# Nanobody mutants against an Eggerthellaceae methyltransferase family protein

Target, a methyltransferase family protein from Eggerthellaceae: MDVMGKPDTVLDLACGSLRFERFLPDAIAYAVDACDPLVEEAGGAGPNVRFQKLDIIRILLDGGDLTEAIEAPMCDAAVCFGFMHHVPGFDRRVAVLKALVDCVRPGGHVCVSFWQFMNNGKLAEKARCTTEAACAEIGLDQDVLEENDYLIGWQNAVGAYRYCHHFTNGEVEQLAQAVSDGACAVEFFNADGRTGDMNRYCVLRRL

Starting nanobody, numbered sequentially along the chain: EVQLVESGGGLVQAGGSLRLSCVASGIELDVDFGAWYRQPPGNERDWVATIILELIGYADSVKGRFTVSRDNAKNTLYLQMNSLEPEDTATYYCWDLKRKIWGQGTLVTVSS

The predicted pose of the binder on its target:
Amino acid sequence: MDVMGKPDTVLDLACGSLRFERFLPDAIAYAVDACDPLVEEAGGAGPNVRFQKLDIIRILLDGGDLTEAIEAPMCDAAVCFGFMHHVPGFDRRVAVLKALVDCVRPGGHVCVSFWQFMNNGKLAEKARCTTEAACAEIGLDQDVLEENDYLIGWQNAVGAYRYCHHFTNGEVEQLAQAVSDGACAVEFFNADGRTGDMNRYCVLRRL
Amino acid sequence: EVQLVESGGGLVQAGGSLRLSCVASGIELDVDFGAWYRQPPGNERDWVATIILELIGYADSVKGRFTVSRDNAKNTLYLQMNSLEPEDTATYYCWDLKRKIWGQGTLVTVSS
């Protein structure tokens, strides 16, 4: 956040329980998420938060225009944390980055996190095992999955899997390069988890 | 309070068809992360079909006869059951993968 300064307005795409808004109590936050109960569970939106319910994944799957769907003014900054691993396909991940860039003013900053769960040996082994089992159980050829795509098991229930994509540092750089006509990457760093490498962060500045 | 509601069950002769529906009360169902299960009389709940984003899978016993689908505008998950057999007799349940909740079920009875 140091690179971004203290923005007056911020877009929080896939905001979850509004944890990011607590770090910027003086900013107007435009918070977007598919689920209202997550916002309500967080004790409700503060007076400076404007929530929009939006199913981001459905828009991407349908080939819709995410920038047009977001009901926010051009903000000073935008963030998207804990979300990109649910977005299937490189082109759709680029579309999310493009929407974030389009929603900030020229010179504004975008900060995005990319989950790197395969950096943990136990999580990696579990993800490989559950993906193999899921593909066998649901009749899915494993070749349909892209590289670094996993199906993570949900409890002991057969058929209850969720899609997660692991991000390499190289893919994060490729994603940043894919939006380089509209924004430049100003910082990359790792953080979070016991070893500090569970997430890769990318900070972009809109040109 | 969020509850899943299945509908469309009933009595049908072997070879017939039924279409089951699943919606949520109180909030919109995420139709990109859903599953169908069934519980035959006196038996445990068995997996039938799953949707995870663009990935769709079926149990071997229903492949080619059952189709899962969704209506994004209505936030409804469907199970189309064709060429029904007496062995398909069960209470059918919808499962919401994100909220980990079951519906109340809808009974399907396939007669000879």

All structures and outcomes here are computed predictions, and no binding has been measured.

## 1. L97G

Leu97, in the nanobody's CDR3, rests against the target's Ala160. With L97G the modelled interface improves, and this mutant becomes the reference.

Gly97 only grazes the target's Trp154, but CDR1 makes new contacts: Val31 reaches the target's Ile57, and Glu28 forms a salt bridge with its Arg58. An unfavorable approach to the target's Asp55 passes from binder Asp32 to Glu28. Removing the bulky leucine may let the loops settle differently.

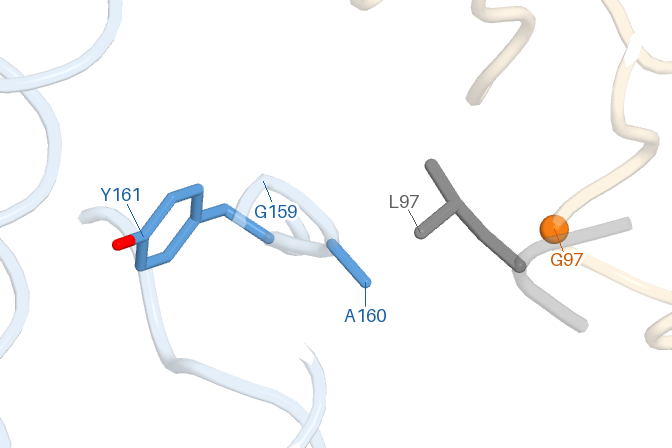
L97G near target Gly159, Ala160 and Tyr161, with the old side chain gray, the new one orange and target residues blue. Here and below, any dashes link polar atoms that lie close in one sampled model; a bond that most other predictions lack is treated as absent in the text.

## 2. F33I+K98V

Phe33 in CDR1 lies on the target's Gly159 and Ala160, while Lys98 in CDR3 has no consistent partner. The predicted interface is about as good as before, so the reference stays.

Ile33 merely brushes target Tyr161 and Arg162, and Val98 packs against Arg162. A loss at one position may offset a gain at the other.

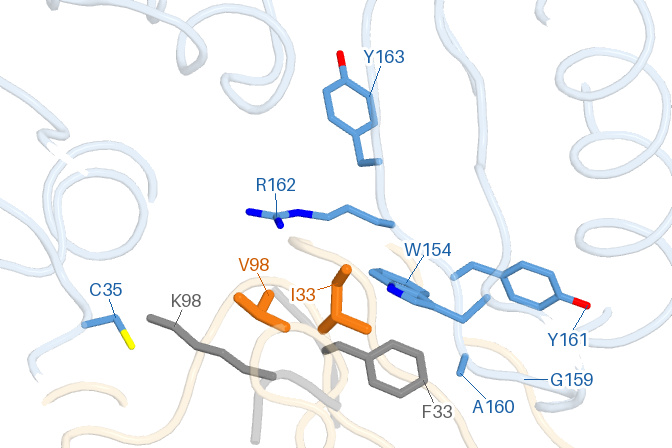
F33I+K98V with target Trp154 and the stretch from Gly159 to Tyr163.

## 3. K98R

This mutation changes only Lys98, which makes no lasting contact with the target. Predicted binding is essentially unchanged, and the mutation is dropped.

Arg98 lies against the target's Trp154 but brings its positive charge near the target's Arg162. Packing and repulsion plausibly cancel.

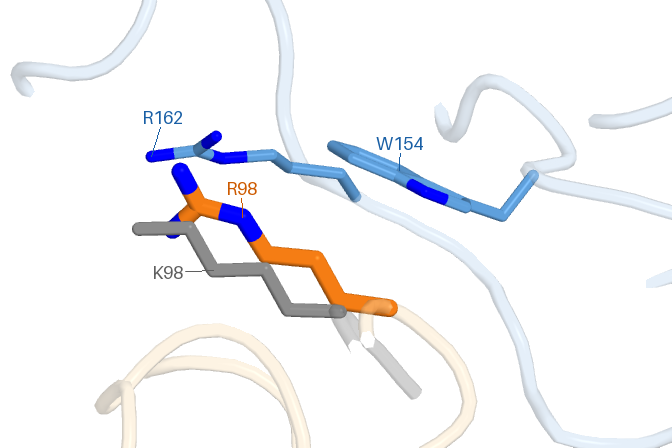
K98R beside target Trp154 and Arg162, with the old binder laid onto the new pose.

## 4. G97P+K100Q

In CDR3, Gly97 skims the target's Trp154 and Lys100 packs against it. The mutant is predicted to bind more tightly and takes over as the reference.

Pro97 sits against both Trp154 and Ala160 of the target, and binder Trp95 also reaches Ala160. Gln100 has no steady partner, and binder Glu28 loses its salt bridge to target Arg58. Proline's compact ring may fill the space while stiffening the loop, though the contribution of K100Q cannot be separated.

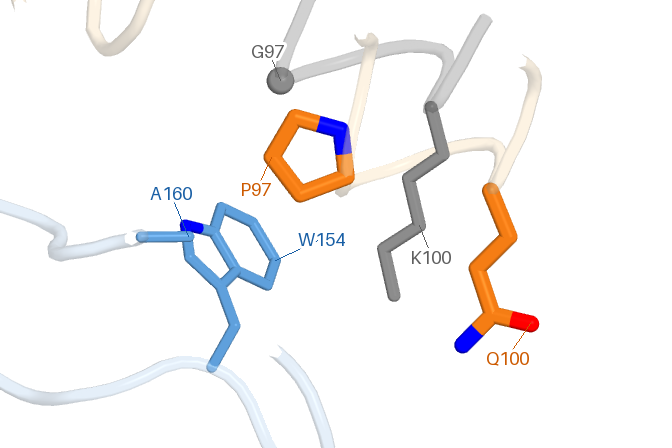
G97P+K100Q with target Trp154 and Ala160.

## 5. F33W+E54M

Phe33 covers the target's Gly159 and Ala160. Glu54 in CDR2 touches target Leu61 and forms a salt bridge with Arg92. Here the modelled interface deteriorates, and neither mutation is kept.

Met54 contacts target Leu61 and Pro88 but cannot pair with the arginine. Trp33 only grazes target Tyr161, and binder Pro97 comes away from Trp154. The missing charge, an oversized ring or both could be responsible.

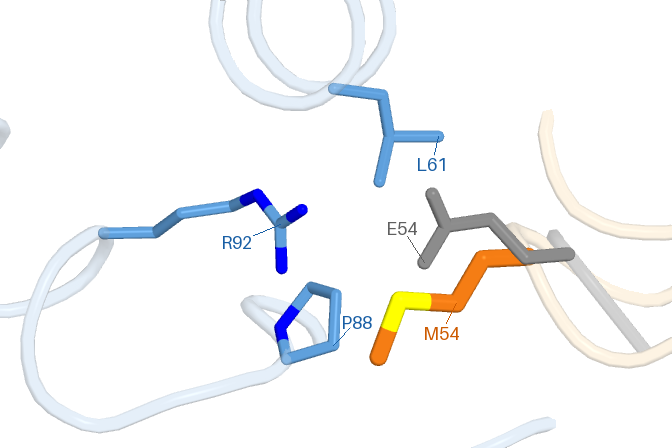
E54M among target Leu61, Pro88 and Arg92.

## 6. K98E+R99S

Lys98 now leans on the target's Trp154, and its CDR3 neighbor Arg99 just reaches target Cys35. Replacing both improves the modelled interface, giving a new reference.

Glu98 makes a hydrogen bond to Trp154, while Ser99 has no regular contact. The hydrogen bond may help, as may shedding positive charge near the target's Arg162, but neither mutation is tested alone.

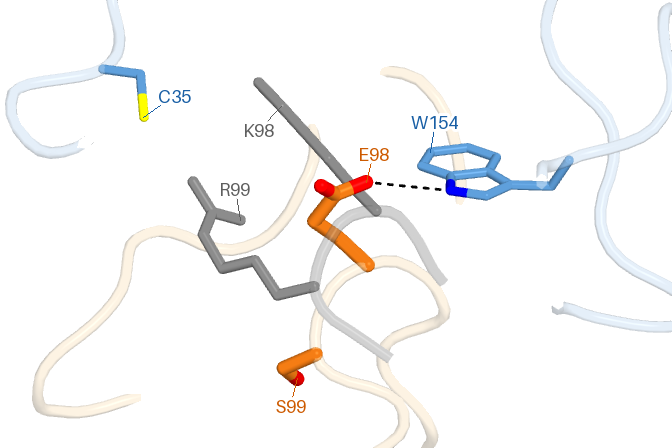
K98E+R99S with target Cys35 and Trp154.

## 7. E54V+P97G

Binder Glu54 contacts target Leu61 and pairs with Arg92, and Pro97 lies against target Trp154 and Ala160. The mutant is predicted to bind much more weakly and is discarded.

The model cannot place it with confidence, so there are no new contacts to interpret. Giving up a salt bridge in CDR2 and a rigid packing residue in CDR3 together probably undermines two separate anchors.

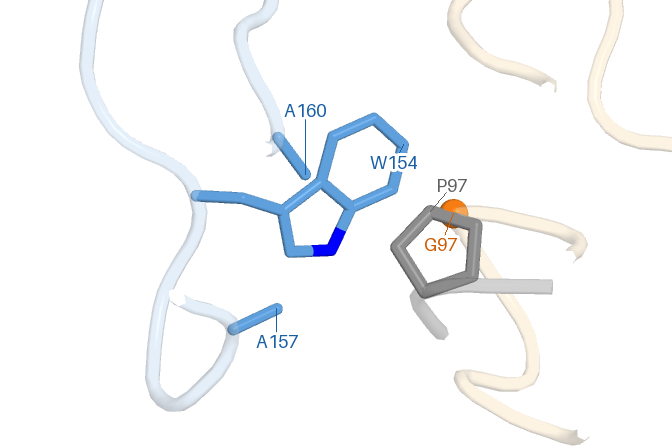
P97G near target Trp154, Ala157 and Ala160, with the mutant laid onto the earlier design's pose.

## 8. F33Y+G57A

Phe33 packs against the target's Trp154, Gly159 and Ala160, while Gly57 in CDR2 lightly touches target Ile138 and Leu140. Weaker binding is predicted, so the reference stands.

Ala57 packs more fully on the same residues. Tyr33 shifts to target Arg162 and Tyr163, hydrogen bonding to the latter's backbone. Binder Asp30 loses Trp154, and Asp32 approaches the like-charged target Asp55. The hydroxyl may draw the ring from a better position, although G57A could also contribute.

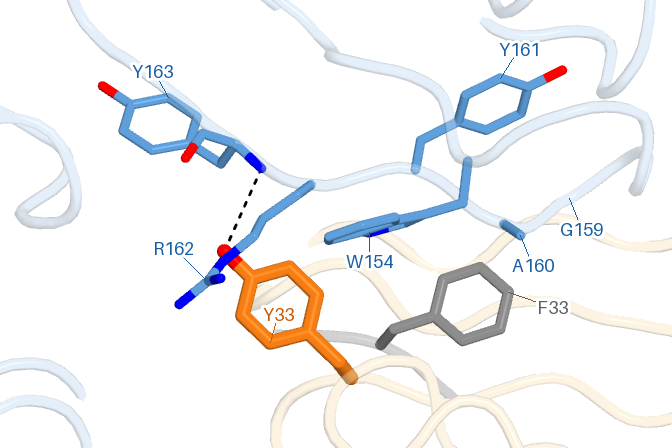
F33Y with target Trp154 and the stretch from Gly159 to Tyr163.

## 9. L53M+W95F

Leu53 in CDR2 sits against the target's Pro88 and Tyr163, and Trp95 in CDR3 covers target Ala157 and Ala160. The modelled interface deteriorates with this pair, which is set aside.

Met53 keeps the leucine's partners and adds target Ile57 and His86. The smaller Phe95 retains only Ala157, and binder Gln100 loses a hydrogen bond to the backbone of target Asn156. Looser CDR3 packing is one possible cause, and methionine's flexibility is another.

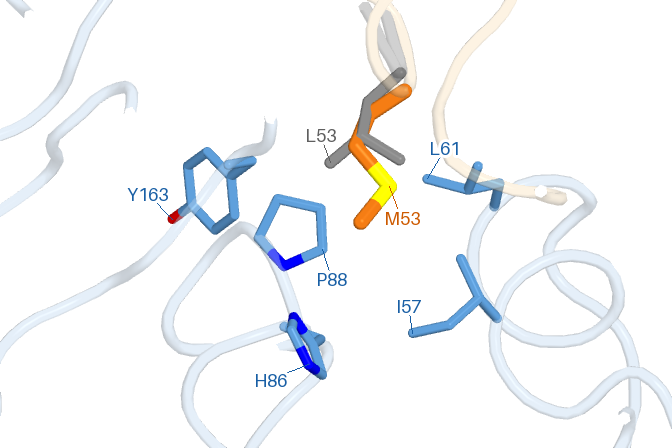
L53M among target Ile57, Leu61, His86, Pro88 and Tyr163.

## 10. F33A+W95Y

Both binder residues touch the target's Ala160, with Phe33 also on Trp154 and Gly159, and Trp95 on Ala157. Predicted binding is far weaker, and the reference is retained.

The nanobody shifts on the target. Tyr95 preserves the tryptophan's contacts, but Ala33 touches only target Arg162. Binder Glu98 trades its hydrogen bond with Trp154 for a salt bridge with Arg162. Losing the phenyl ring seems the likelier cause, though the mutations are not separated.

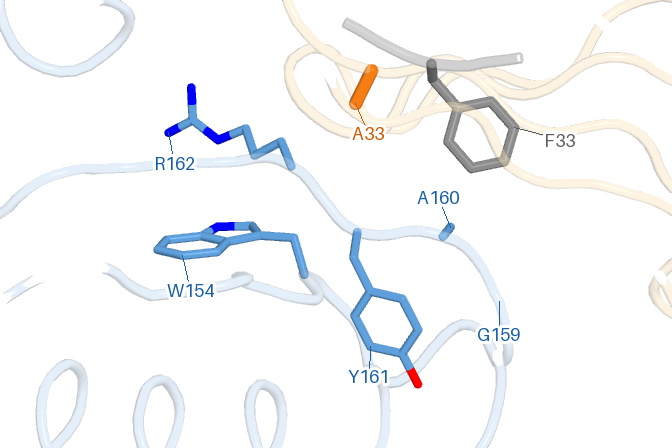
F33A with target Trp154, Gly159, Ala160, Tyr161 and Arg162.

## 11. L53M

Leu53, packed against the target's Pro88 and Tyr163, is now changed alone. The modelled interface deteriorates sharply, and leucine stays.

Met53 keeps both partners and adds target Ile57, so the contacts do not explain the drop. Branched leucine may fit the site better than a flexible, unbranched chain. L53M could therefore account for the setback in mutant 9 without any harm from W95F.

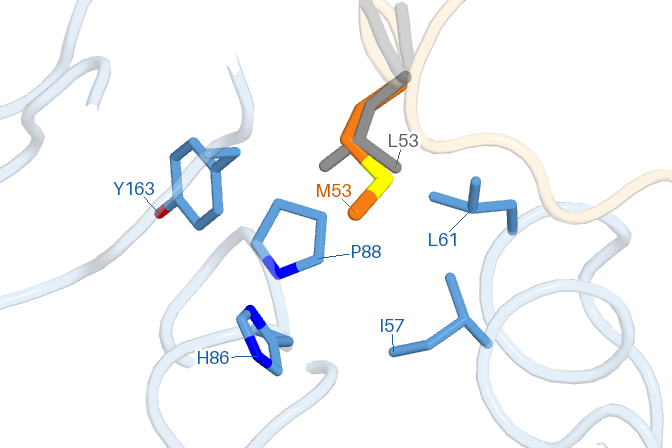
L53M with target Ile57, Leu61, His86, Pro88 and Tyr163.

## 12. G34T+P97G+Q100K

Gly34 in CDR1 has no steady partner, Pro97 packs on target Trp154 and Ala160, and Gln100 hydrogen bonds to the backbone of target Asn156. This mutant is predicted to bind much more weakly and is not carried forward.

Neither Thr34 nor Gly97 holds a contact, and Lys100 rests on target Gln155. Binder Asp30 and Phe33 both lose Trp154. As in mutant 7, removing proline accompanies a large decline, suggesting that it helps organize this patch.

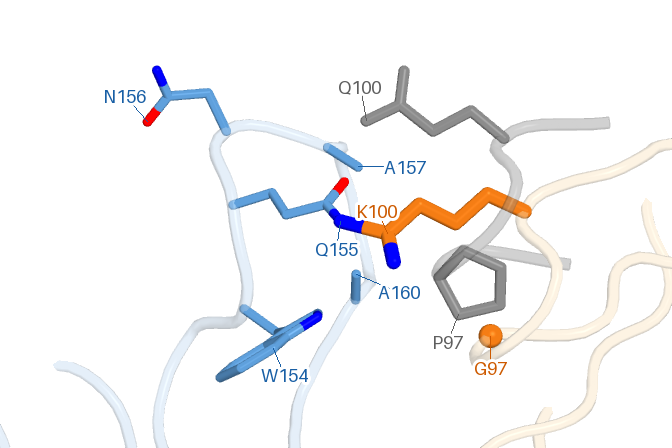
P97G and Q100K with target Trp154, Gln155, Asn156, Ala157 and Ala160.

## 13. G34T+I56T+E98R

Gly34 makes no consistent contact, Ile56 in CDR2 brushes the target's Leu140, and Glu98 hydrogen bonds to target Trp154. Tighter binding is predicted, and all three mutations enter the reference.

Thr34 still has no partner, Thr56 still brushes Leu140, and Arg98 only skims target Ala34 and Asp55. The gains appear in CDR1, where Glu28, Val31 and Asp32 pack on target Arg58, Leu61 and Arg162 respectively, although Glu28 loses a salt bridge to target Lys53. The benefit may be indirect, through loop positioning, and cannot be assigned to one mutation. The Glu98 hydrogen bond appears dispensable.

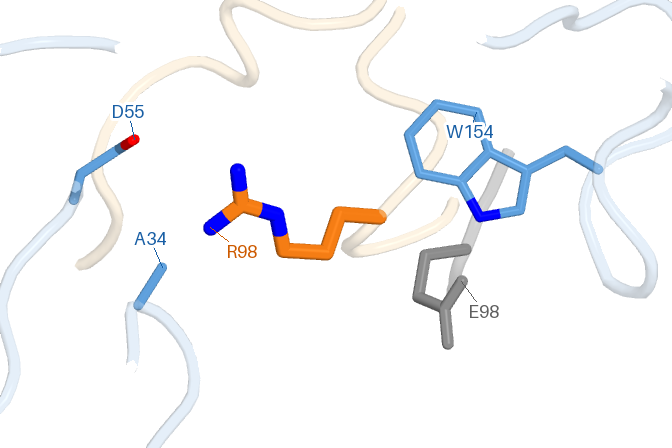
E98R with target Ala34, Asp55 and Trp154.

## 14. V31D+E54D

Val31 nestles against the target's Ile57, Arg58 and Leu61, while Glu54 touches Leu61 and pairs with target Arg92. The modelled interface deteriorates greatly, leaving the reference in place.

The binding pose moves. Asp31 has no stable contact, and the shorter Asp54 pairs with Arg58 instead of Arg92. Binder Glu28 and Leu29 lose their hold on Arg58. A carboxylate probably suits valine's largely hydrophobic site poorly, and aspartate may be too short to reach Arg92.

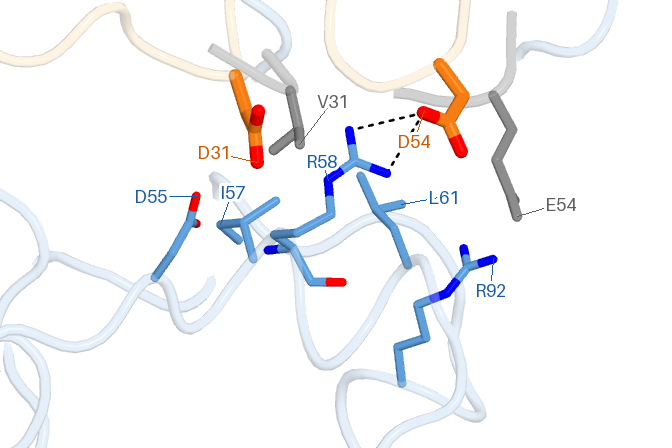
V31D+E54D with target Asp55, Ile57, Arg58, Leu61 and Arg92.

## 15. D30E+D32Y

Both CDR1 aspartates lie against the target's Trp154, and Asp32 also packs on and forms a salt bridge with target Arg162. Much weaker binding is predicted, so both aspartates remain.

Glu30 keeps its Trp154 contact. Tyr32 spreads across target Ile57, His86, Trp154 and Arg162, but the salt bridge is gone and binder Val31 loses target Leu61. The extra packing probably fails to replace the charge pair, though D30E may share the cost.

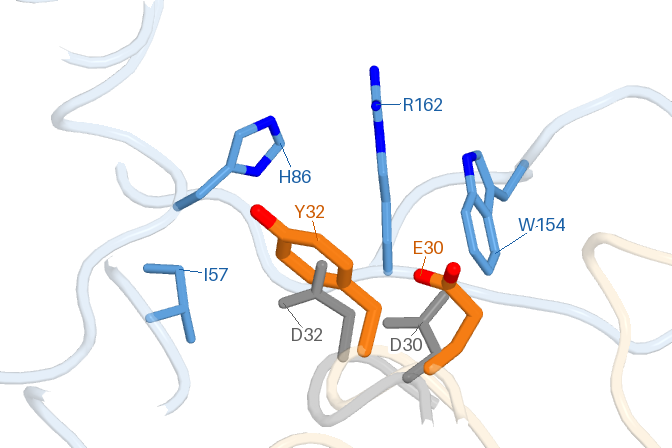
D30E+D32Y with target Ile57, His86, Trp154 and Arg162.

## 16. L53A

In the current reference, Leu53 packs against the target's Leu61, Pro88 and Tyr163. With alanine there, the mutant is predicted to bind far more weakly and is rejected.

Ala53 reaches only Leu61, and binder Asp30, Asp32 and Phe33 lose packing on target Trp154, Arg162 and Tyr161 respectively. Together with L53M, this suggests that the site needs both leucine's bulk and its shape.

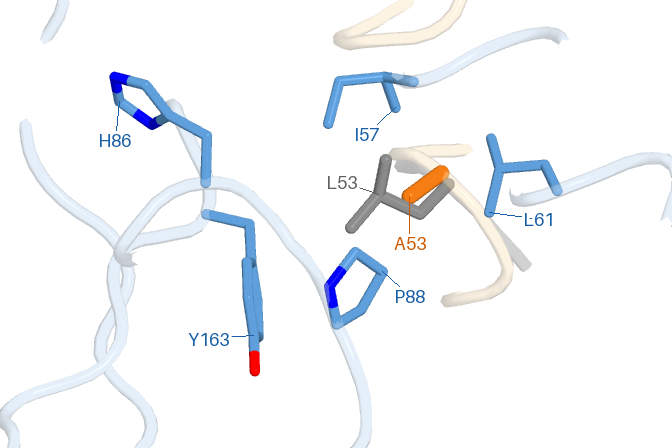
L53A among target Ile57, Leu61, His86, Pro88 and Tyr163.

## The final design and what the target favors

Mutant 13 is the best overall, carrying G34T+I56T+L97P+K98R+R99S+K100Q relative to the start. Its modelled interface is much improved, though predicted with only moderate confidence.

Final nanobody: EVQLVESGGGLVQAGGSLRLSCVASGIELDVDFTAWYRQPPGNERDWVATIILELTGYADSVKGRFTVSRDNAKNTLYLQMNSLEPEDTATYYCWDPRSQIWGQGTLVTVSS

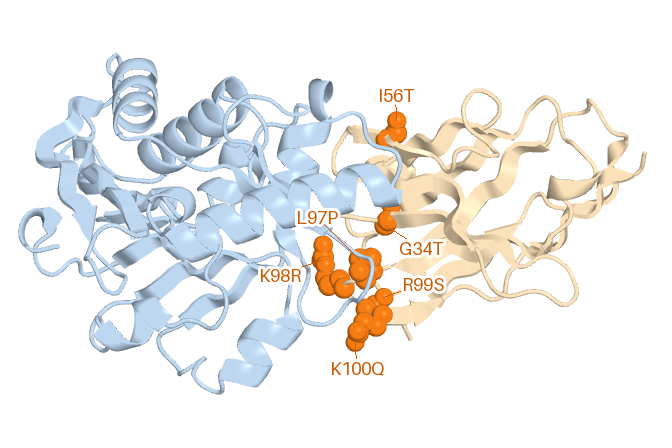
The final complex, with the target pale blue, the binder pale orange and side chains that differ from the start as orange spheres.

The predictions favor closely fitted hydrophobic side chains at the core of the interface. The clearest case is binder Leu53 against target Leu61, Pro88 and Tyr163, where both methionine and alanine are costly. Binder Phe33 and Pro97 cover target Trp154 and Ala160, with Trp95 alongside, and Val31 fits against target Ile57 and Leu61. Binder Trp47, Thr50 and Leu55, never varied, cover the target's Glu137 to Val144 region.

Acidic side chains appear favored where they reach target arginines: binder Glu54 with Arg92, and Asp32 with Arg162. Binder position 98 is more permissive, and the polar residues at 56 and 99 need little direct contact.

The predictions argue against replacing Leu53, returning Pro97 to glycine, putting a charge at 31, enlarging or removing the ring at 33, or trading either salt bridge for more packing. Apart from the advice on Leu53, these cautions rest on combined mutations and are less certain.